Researcher: The surface this binder covers is mostly a face of beta strands, with a helix alongside, on the bacterial small ribosomal subunit protein uS5.

The target sequence is: MEINRDEFKEVVVNIGRVTKVVKGGRRFRFNALVVVGNKNGLVGFGLGKAKEVPDAIKKAVDDAFKNIIKVNVKGTTIAHDIEHKYNASKILLKPASEGTGVIAGGSARPVIELAGIKDILTKSLGSNNPYNVVRATIDALSRIKA

The starting binder, a 67-residue minibinder, is: DKYELMKFLYKQMKKIYDQVMKELKEAENDPEDREEEIKFLRGEIEKIKKALKYYQEEIDKLEKEIN

Structure prediction before any mutation:
């Protein structure tokens, strides 16, 4: 898959704290969760960890571009219902008519918008962990049939 | 949009600040054998404060540009 990064928008979904206990003490790092997409059926997400927030975001963006998936968008929506779980998070996606808009909350919304879907109904169940929600949403979108 | 990004980063960093401050307060209330932990947490707090200050300054600057 050939990727032109200039066509992609990047959204930071979450910044978190990582504290590792190692020999010699503790290490403090930030992690970043980023979603990238071209609003035309290509979307991905990535994780980055670094001592500084900007570096963590850069690493997450680079990681996201390694994990781009293709979404079968039908007009402004998707072709059929789908449900998918990742860990304790479940996402339900349903087609919606033109003009409905993206009905999504939290961490699922940037995934759907950056995929180029303009009309969809979603419901997030279980854990609100941003990583699990983003992963569940990406996995669900990747499984949509043409 | 840089303005929305700076507000988001501030909010995220404030959550991290609150988490680390809680841990620091707990360690300071029962400090036996926790000197290195307290020093580490204080260092984290200072780094986080610098980030919050930077994000706040960027937000203030961008708000003046918007009117």
């Amino acid at each position: 898959m050939e990727i032109n990064r200039d066509e992609f928008k990047e959204v930071v979904v979450n910044i978190g704290r990582v504290t590792k206990v190692v020999k010699g003490g503790r290490r403090f790092r930030f992690n970043a969760l980023v979603v990238v997409g071209n609003k035309n059926g290509l979307v991905g997400f990535g994780l980055g960890k670094a001592k500084e927030v900007p570096d963590a975001i850069k690493k997450a963006v680079d990681d996201a571009f390694k994990n781009i998936i293709k979404v079968n968008v039908k007009g402004t929506t998707i072709a059929h219902d789908i449900e998918h779980k990742y860990n304790a998070s479940k996402i339900l996606l349903k087609p919606a008519s033109e003009g409905t808009g993206v009905i999504a909350g939290g961490s699922a919304r940037p995934v759907i918008e950056l995929a180029g879907i303009k009309d969809i109904l979603t419901k997030s169940l279980g854990s609100n962990n941003p990583y699990n929600v983003v992963r569940a949403t990406i996995d669900a979108l990747s499984r949509i049939k043409a | 949009d840089k303005y929305e990004l700076m507000k988001f980063l501030y909010k995220q960093m404030k959550k991290i600040y609150d988490q680390v401050m809680k841990e620091l307060k707990e360690a300071e209330n029962d400090p036996e054998d926790r000197e290195e932990e307290i020093k580490f947490l204080r260092g984290e707090i200072e780094k986080i404060k610098k980030a919050l200050k930077y994000y706040q300054e960027e937000i203030d600057k961008l708000e003046k540009e918007i009117n």

How do the two fit together?

Modeller: Every structure and outcome here is computed, and none rests on a binding measurement. The binder lays two helices against the target. On the first, F8 rests on target V12 and V13, while L9, Q12, M13 and I16 cover the area around target I15 and F30. Binder V20 and E23 meet target R17. On the second helix, F40, E44, K47 and I48 gather around target F28.

Researcher: The first round changes the binder's F40. Is predicted binding better after F40I, or not?

Modeller: Not better; it's predicted to be worse. F40, on the second helix, lies against target T19, R26, R27 and F28, whereas isoleucine only grazes R26. Both side chains are hydrophobic, but a shorter, branched one probably cannot cover the area that a flat ring does. The starting binder remains the working design.

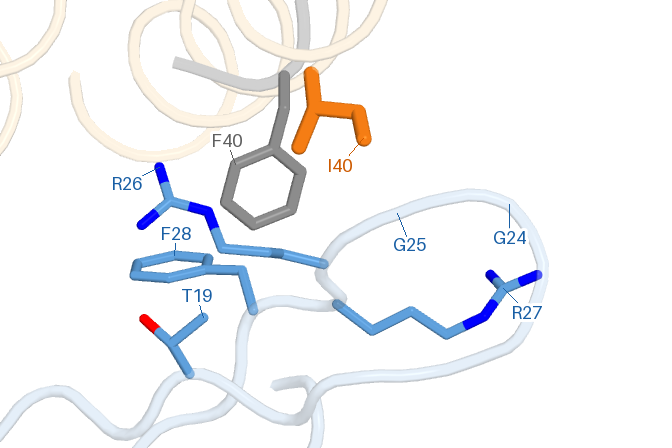
Binder change F40I beside target T19, R26, R27 and F28, with the old side chain in gray, the new one in orange and target residues in blue. In every panel, a dashed line is a polar contact in that particular model; the description keeps to bonds found in a majority of the models.

Researcher: Is the binder predicted to be worse after F40Y than the working design is?

Modeller: Yes, far worse. Tyrosine keeps the ring that lies against target T19, R26, R27 and F28, yet the variant has no reliable placement on the target. The added hydroxyl may lack room or a hydrogen-bonding partner, but there are no trustworthy new contacts to check that against. F40 stays.

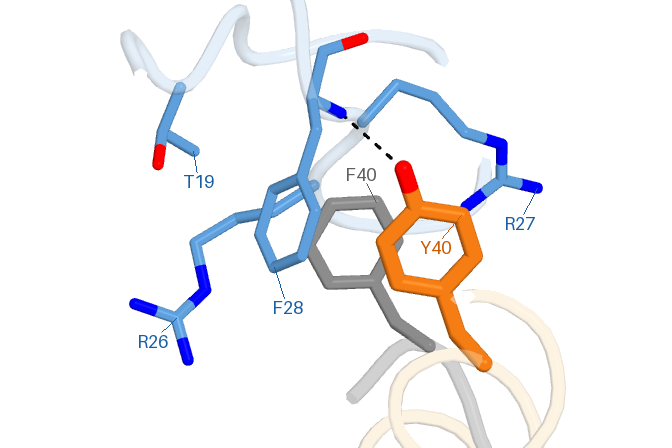
Binder change F40Y with target T19, R26, R27 and F28.

Researcher: Suppose we pass over K47I with I48V. Would we miss a better binder?

Modeller: Yes, the pair is predicted to bind better. On the second helix, K47 touches target F28, hydrogen-bonds to the backbone of target K51 and forms a salt bridge with target E52. Isoleucine gives up those polar links and sits against both target F28 and F30. Next door, the smaller V48 only brushes F28, where I48 was in firm contact.

Hydrophobic cover over the aromatic rings may be worth more than exposed polar links, which compete with water. The changes come together, though, so neither can take the credit alone. Both enter the working design.

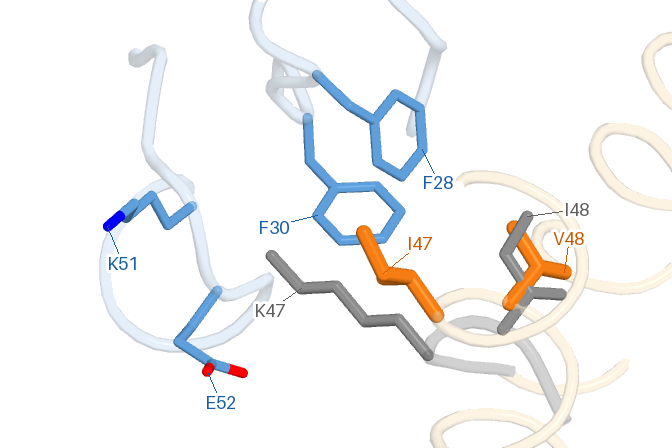
Binder changes K47I and I48V with target F28, F30, K51 and E52.

Researcher: On the binder's first helix, does K15R help or hurt?

Modeller: Neither; predicted binding is about the same. Binder K15 hydrogen-bonds to target N14, and arginine bonds to the backbone of target I15 instead. This looks like an even trade between long, positively charged side chains. The working design keeps lysine.

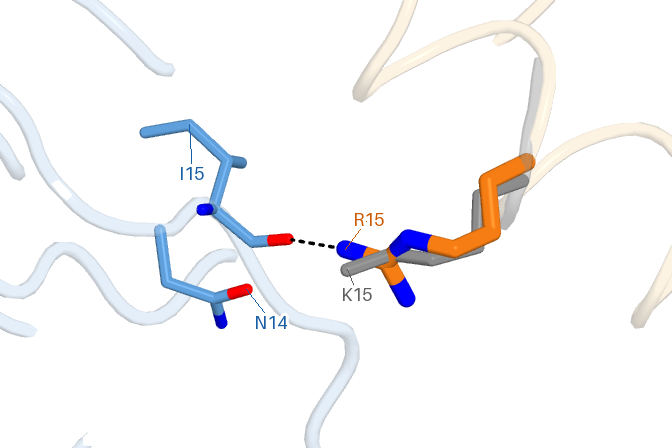
Binder change K15R with target N14 and I15.

Researcher: E44Y with I47L: keep or toss, binding-wise?

Modeller: Toss; predicted binding falls sharply. In the working design, E44 forms a salt bridge with target R17 and leans on target F28, while I47 covers F28 and F30. The variant has no dependable modelled arrangement. Tyrosine removes the charge and adds bulk, and leucine moves the branch point of the side chain. Either could disturb the fit, and this round cannot separate them.

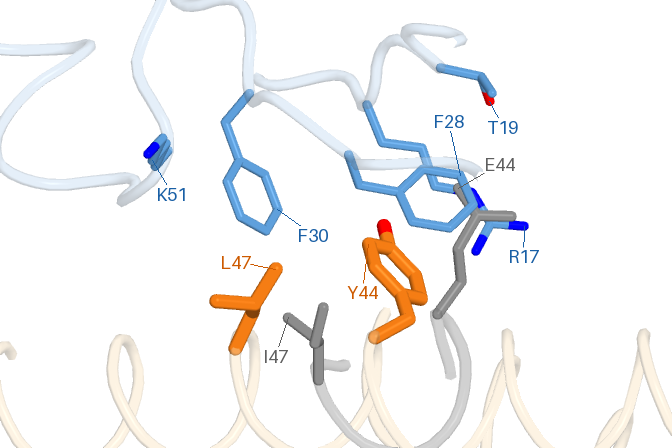
Binder changes E44Y and I47L with target R17, F28 and F30.

Researcher: Is binding better after E44K on its own, or not?

Modeller: It's predicted to be much worse. The change puts a positive charge where glutamate pairs with the positive target R17, and it is no longer clear where the binder sits. Repulsion in place of attraction is the likely reason. E44 stays.

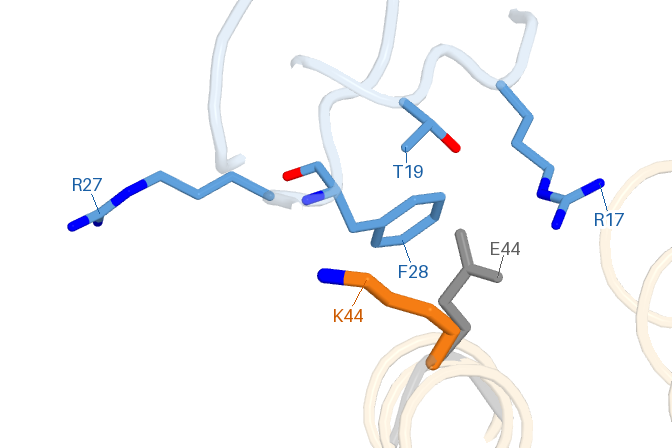
Binder change E44K, laid onto the earlier design's pose, with target R17, T19, R27 and F28.

Researcher: Does F40M make a worse binder than the working design?

Modeller: Yes, it's expected to bind less well. In the working design, F40 spans target T19, R26 and R27, but methionine holds on to R26 alone. As with isoleucine, hydrophobic character seems insufficient without the breadth of the ring, so F40 remains.

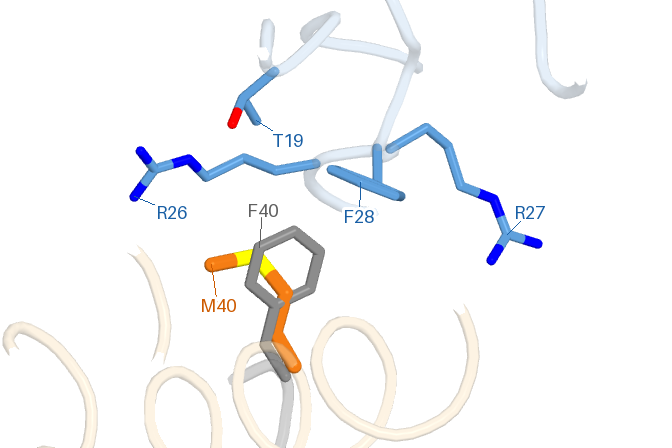
Binder change F40M with target T19, R26, R27 and F28.

Researcher: If we leave out V48M, do we lose a better binder?

Modeller: No, leave it out; predicted binding declines steeply. Binder V48 has only a light touch on target F28. A longer side chain might seem a way to fill that gap, but with methionine no convincing complex emerges. There may be less room here than the light contact suggests, although the contacts do not establish that.

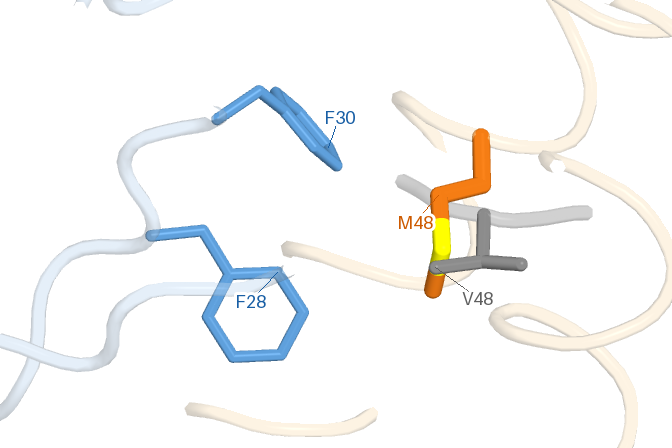
Binder change V48M with target F28 and F30.

Researcher: Does E44Q help or hurt?

Modeller: Neither, by the prediction. Glutamine replaces the salt bridge to target R17 with a hydrogen bond and still rests on target F28. It has nearly the shape and reach of glutamate, which suggests that a well-placed hydrogen-bond acceptor is enough and the negative charge is optional. With no gain, the working design retains E44.

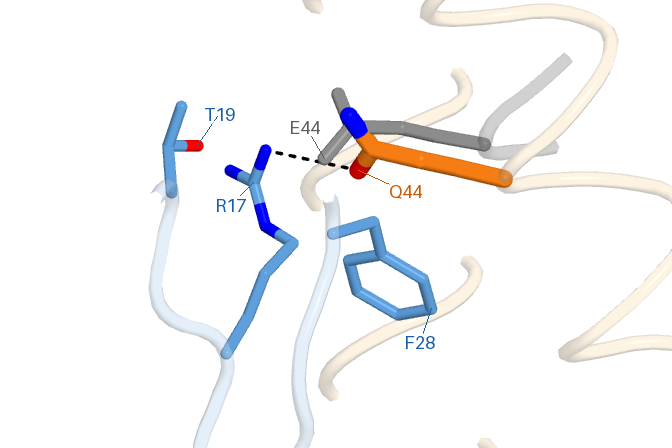
Binder change E44Q with target R17, T19 and F28.

Researcher: L9W together with M13W: keep or toss?

Modeller: Toss; the predicted loss of binding is large. These residues are a turn apart on the binder's first helix, with L9 against target I15 and M13 against target F30. With tryptophan at both, the binder has no well-defined position on the target. Such large, rigid rings plausibly overfill the space, though one of them alone could be responsible.

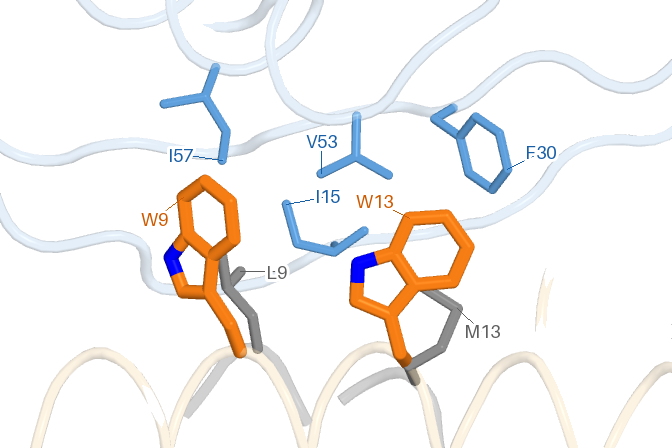
Binder changes L9W and M13W with target I15, F30, V53 and I57.

Researcher: Is binding better after V20H with E44L, or not?

Modeller: Not better; it's computed to be far worse. Both positions face target R17, with V20 packing against it from the first helix and E44 pairing with its charge from the second. Histidine is bulkier and more polar than valine, and leucine cannot accept a hydrogen bond. The variant's placement is too uncertain to give new contacts. Disrupted surroundings for R17 are a reasonable guess, but the blame cannot be divided, and neither change is kept.

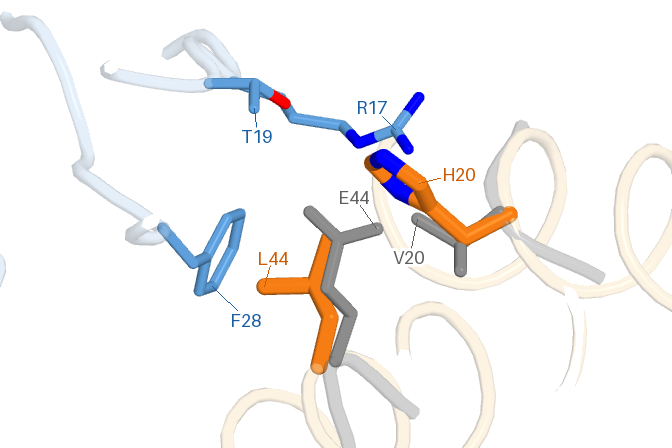
Binder changes V20H and E44L, laid onto the earlier design's pose, with target R17, T19 and F28.

Researcher: With E44D and V48L, is the binder worse than the working design?

Modeller: Yes, its predicted binding is worse. Locally things look sound: aspartate keeps the salt bridge to target R17 and the contact with F28, and L48 reaches target F28 and F30, where valine only skims F28. Binder M13 also picks up target I15 and V53.

However, binder I16 loses target F30, and binder F40 loses target T19 and R27. The shorter acid, the larger hydrophobe or both may shift how the helices sit, so a gain at one position has to be weighed against the whole interface. The working design stands.

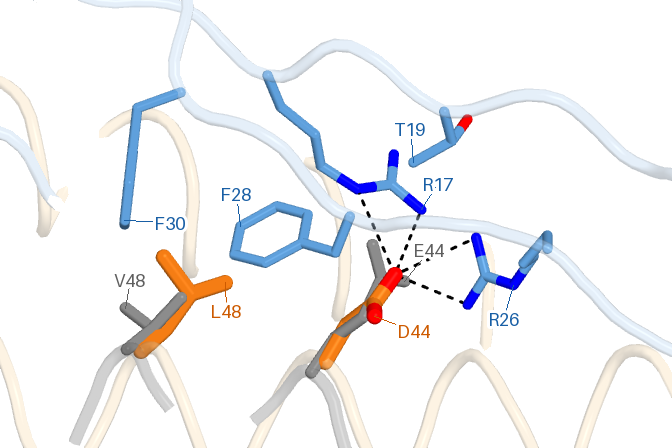
Binder changes E44D and V48L with target R17, T19, R26, F28 and F30.

Researcher: Would skipping A51N mean missing a better binder?

Modeller: Yes, keep it; it's predicted to bind better. Binder A51, on the second helix, makes no lasting contact with the target, while asparagine just reaches target F30 and V53. It may fill a little space at the edge of the interface, but such faint contacts do not really explain the gain. A51N joins K47I and I48V in the working design.

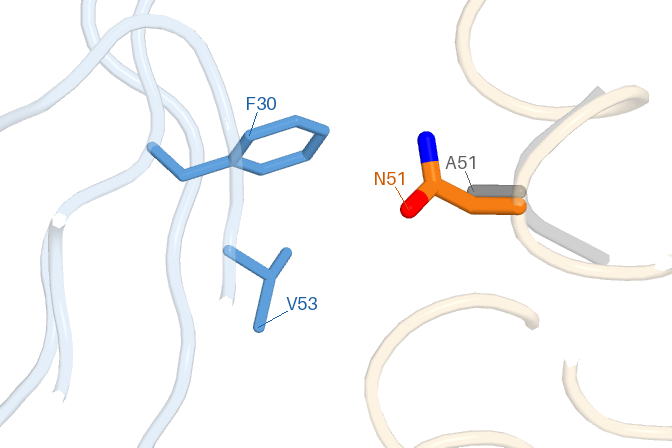
Binder change A51N with target F30 and V53.

Researcher: Does K15R combined with D30S help or hurt?

Modeller: Neither; modelled binding holds about level. In this working design, binder K15 has no consistent target partner, and arginine hydrogen-bonds to target N14 and the backbone of target I15. Binder position 30 lies in a loop and makes no stable contact as aspartate or serine. The new bonds may do little more than replace bonds to water. Neither change is carried forward.

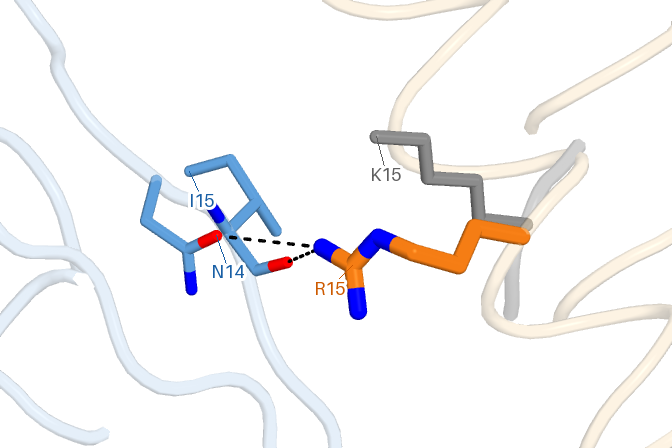
Binder change K15R, from the round that includes D30S, with target N14 and I15.

Researcher: K2E with K15R: keep or toss?

Modeller: Either would do, since predicted binding is essentially unaffected. Arginine again reaches target N14 and the I15 backbone, which lysine does not reliably do. Binder position 2, at the start of the first helix, has no regular target contact with either charge. Extra hydrogen bonds again bring no evident benefit, and the working design stays as it is.

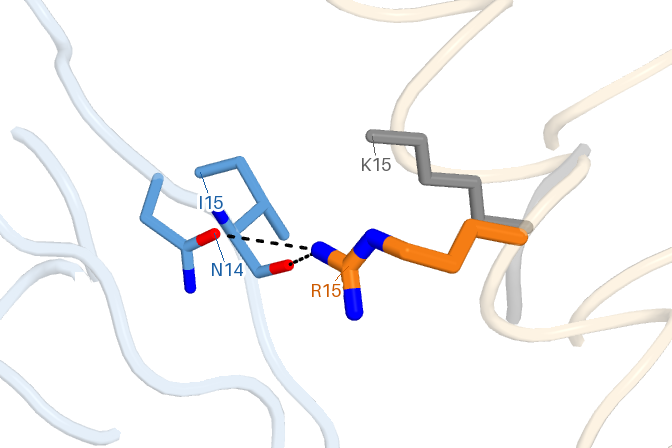
Binder change K15R, from the round that includes K2E, with target N14 and I15.

Researcher: Is binding better after Y55I, or not?

Modeller: No, it's predicted to be far worse. Y55, on the binder's second helix, only grazes target V53, and isoleucine loses even that. So light a contact does not account for so large a drop. The ring might help hold the binder's own helices together, but that is conjecture. Y55 stays.

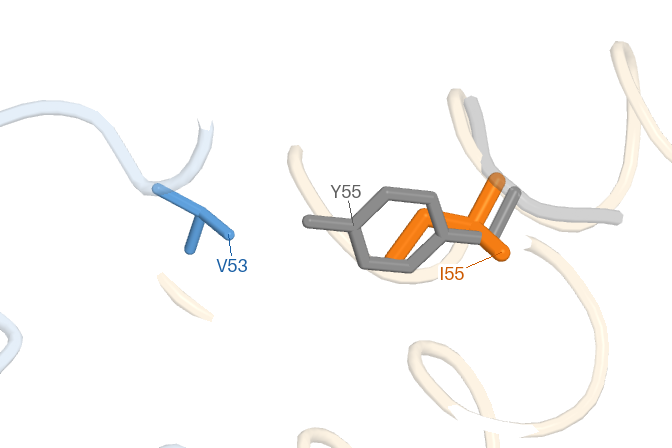
Binder change Y55I with target V53.

Researcher: Which design comes out best overall?

Modeller: The one carrying K47I, I48V and A51N. It is predicted to bind far better than the starting binder, and its interface is modelled with confidence.

Its sequence is: DKYELMKFLYKQMKKIYDQVMKELKEAENDPEDREEEIKFLRGEIEIVKKNLKYYQEEIDKLEKEIN

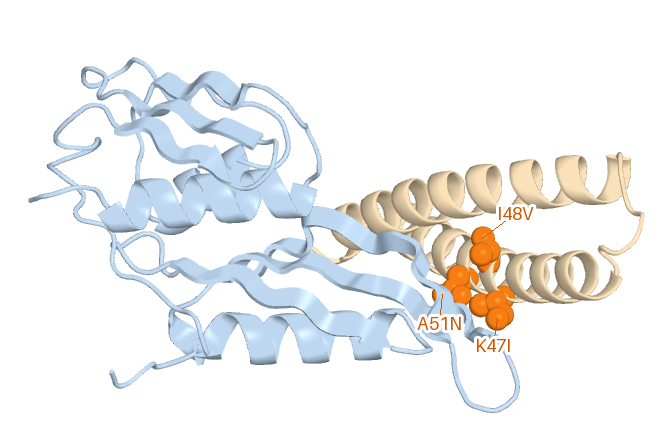
The whole final complex, with the target in pale blue, the binder in pale orange and the side chains that differ from the start as orange spheres.

Researcher: So what does this target want from a binder?

Modeller: The predictions favor closely fitted hydrophobic cover over target I15, F28 and F30, with polar partners for target R17. On the binder's first helix, F8 covers target V12 and V13, and L9, M13 and I16 cover the I15 and F30 area. Q12 hydrogen-bonds to the target I15 backbone, while V20 and E23 meet R17. Of these, only L9, M13 and V20 are varied, and never singly.

On the binder's second helix, the predictions favor phenylalanine at 40, spanning target T19, R26, R27 and F28. Position 44 suits glutamate or glutamine, which can bond to R17 while resting on F28. Isoleucine at 47 with valine at 48 suits target F28 and F30. Asparagine at 51 and tyrosine at 55 are also preferred, for reasons their contacts leave unclear.

They argue against isoleucine, methionine or tyrosine at binder position 40, lysine at 44, methionine at 48, isoleucine at 55 and paired tryptophans at 9 and 13. Extra hydrogen bonds from position 15 bring no predicted gain, and added bulk is best avoided where it risks unsettling the packing that already carries the interface.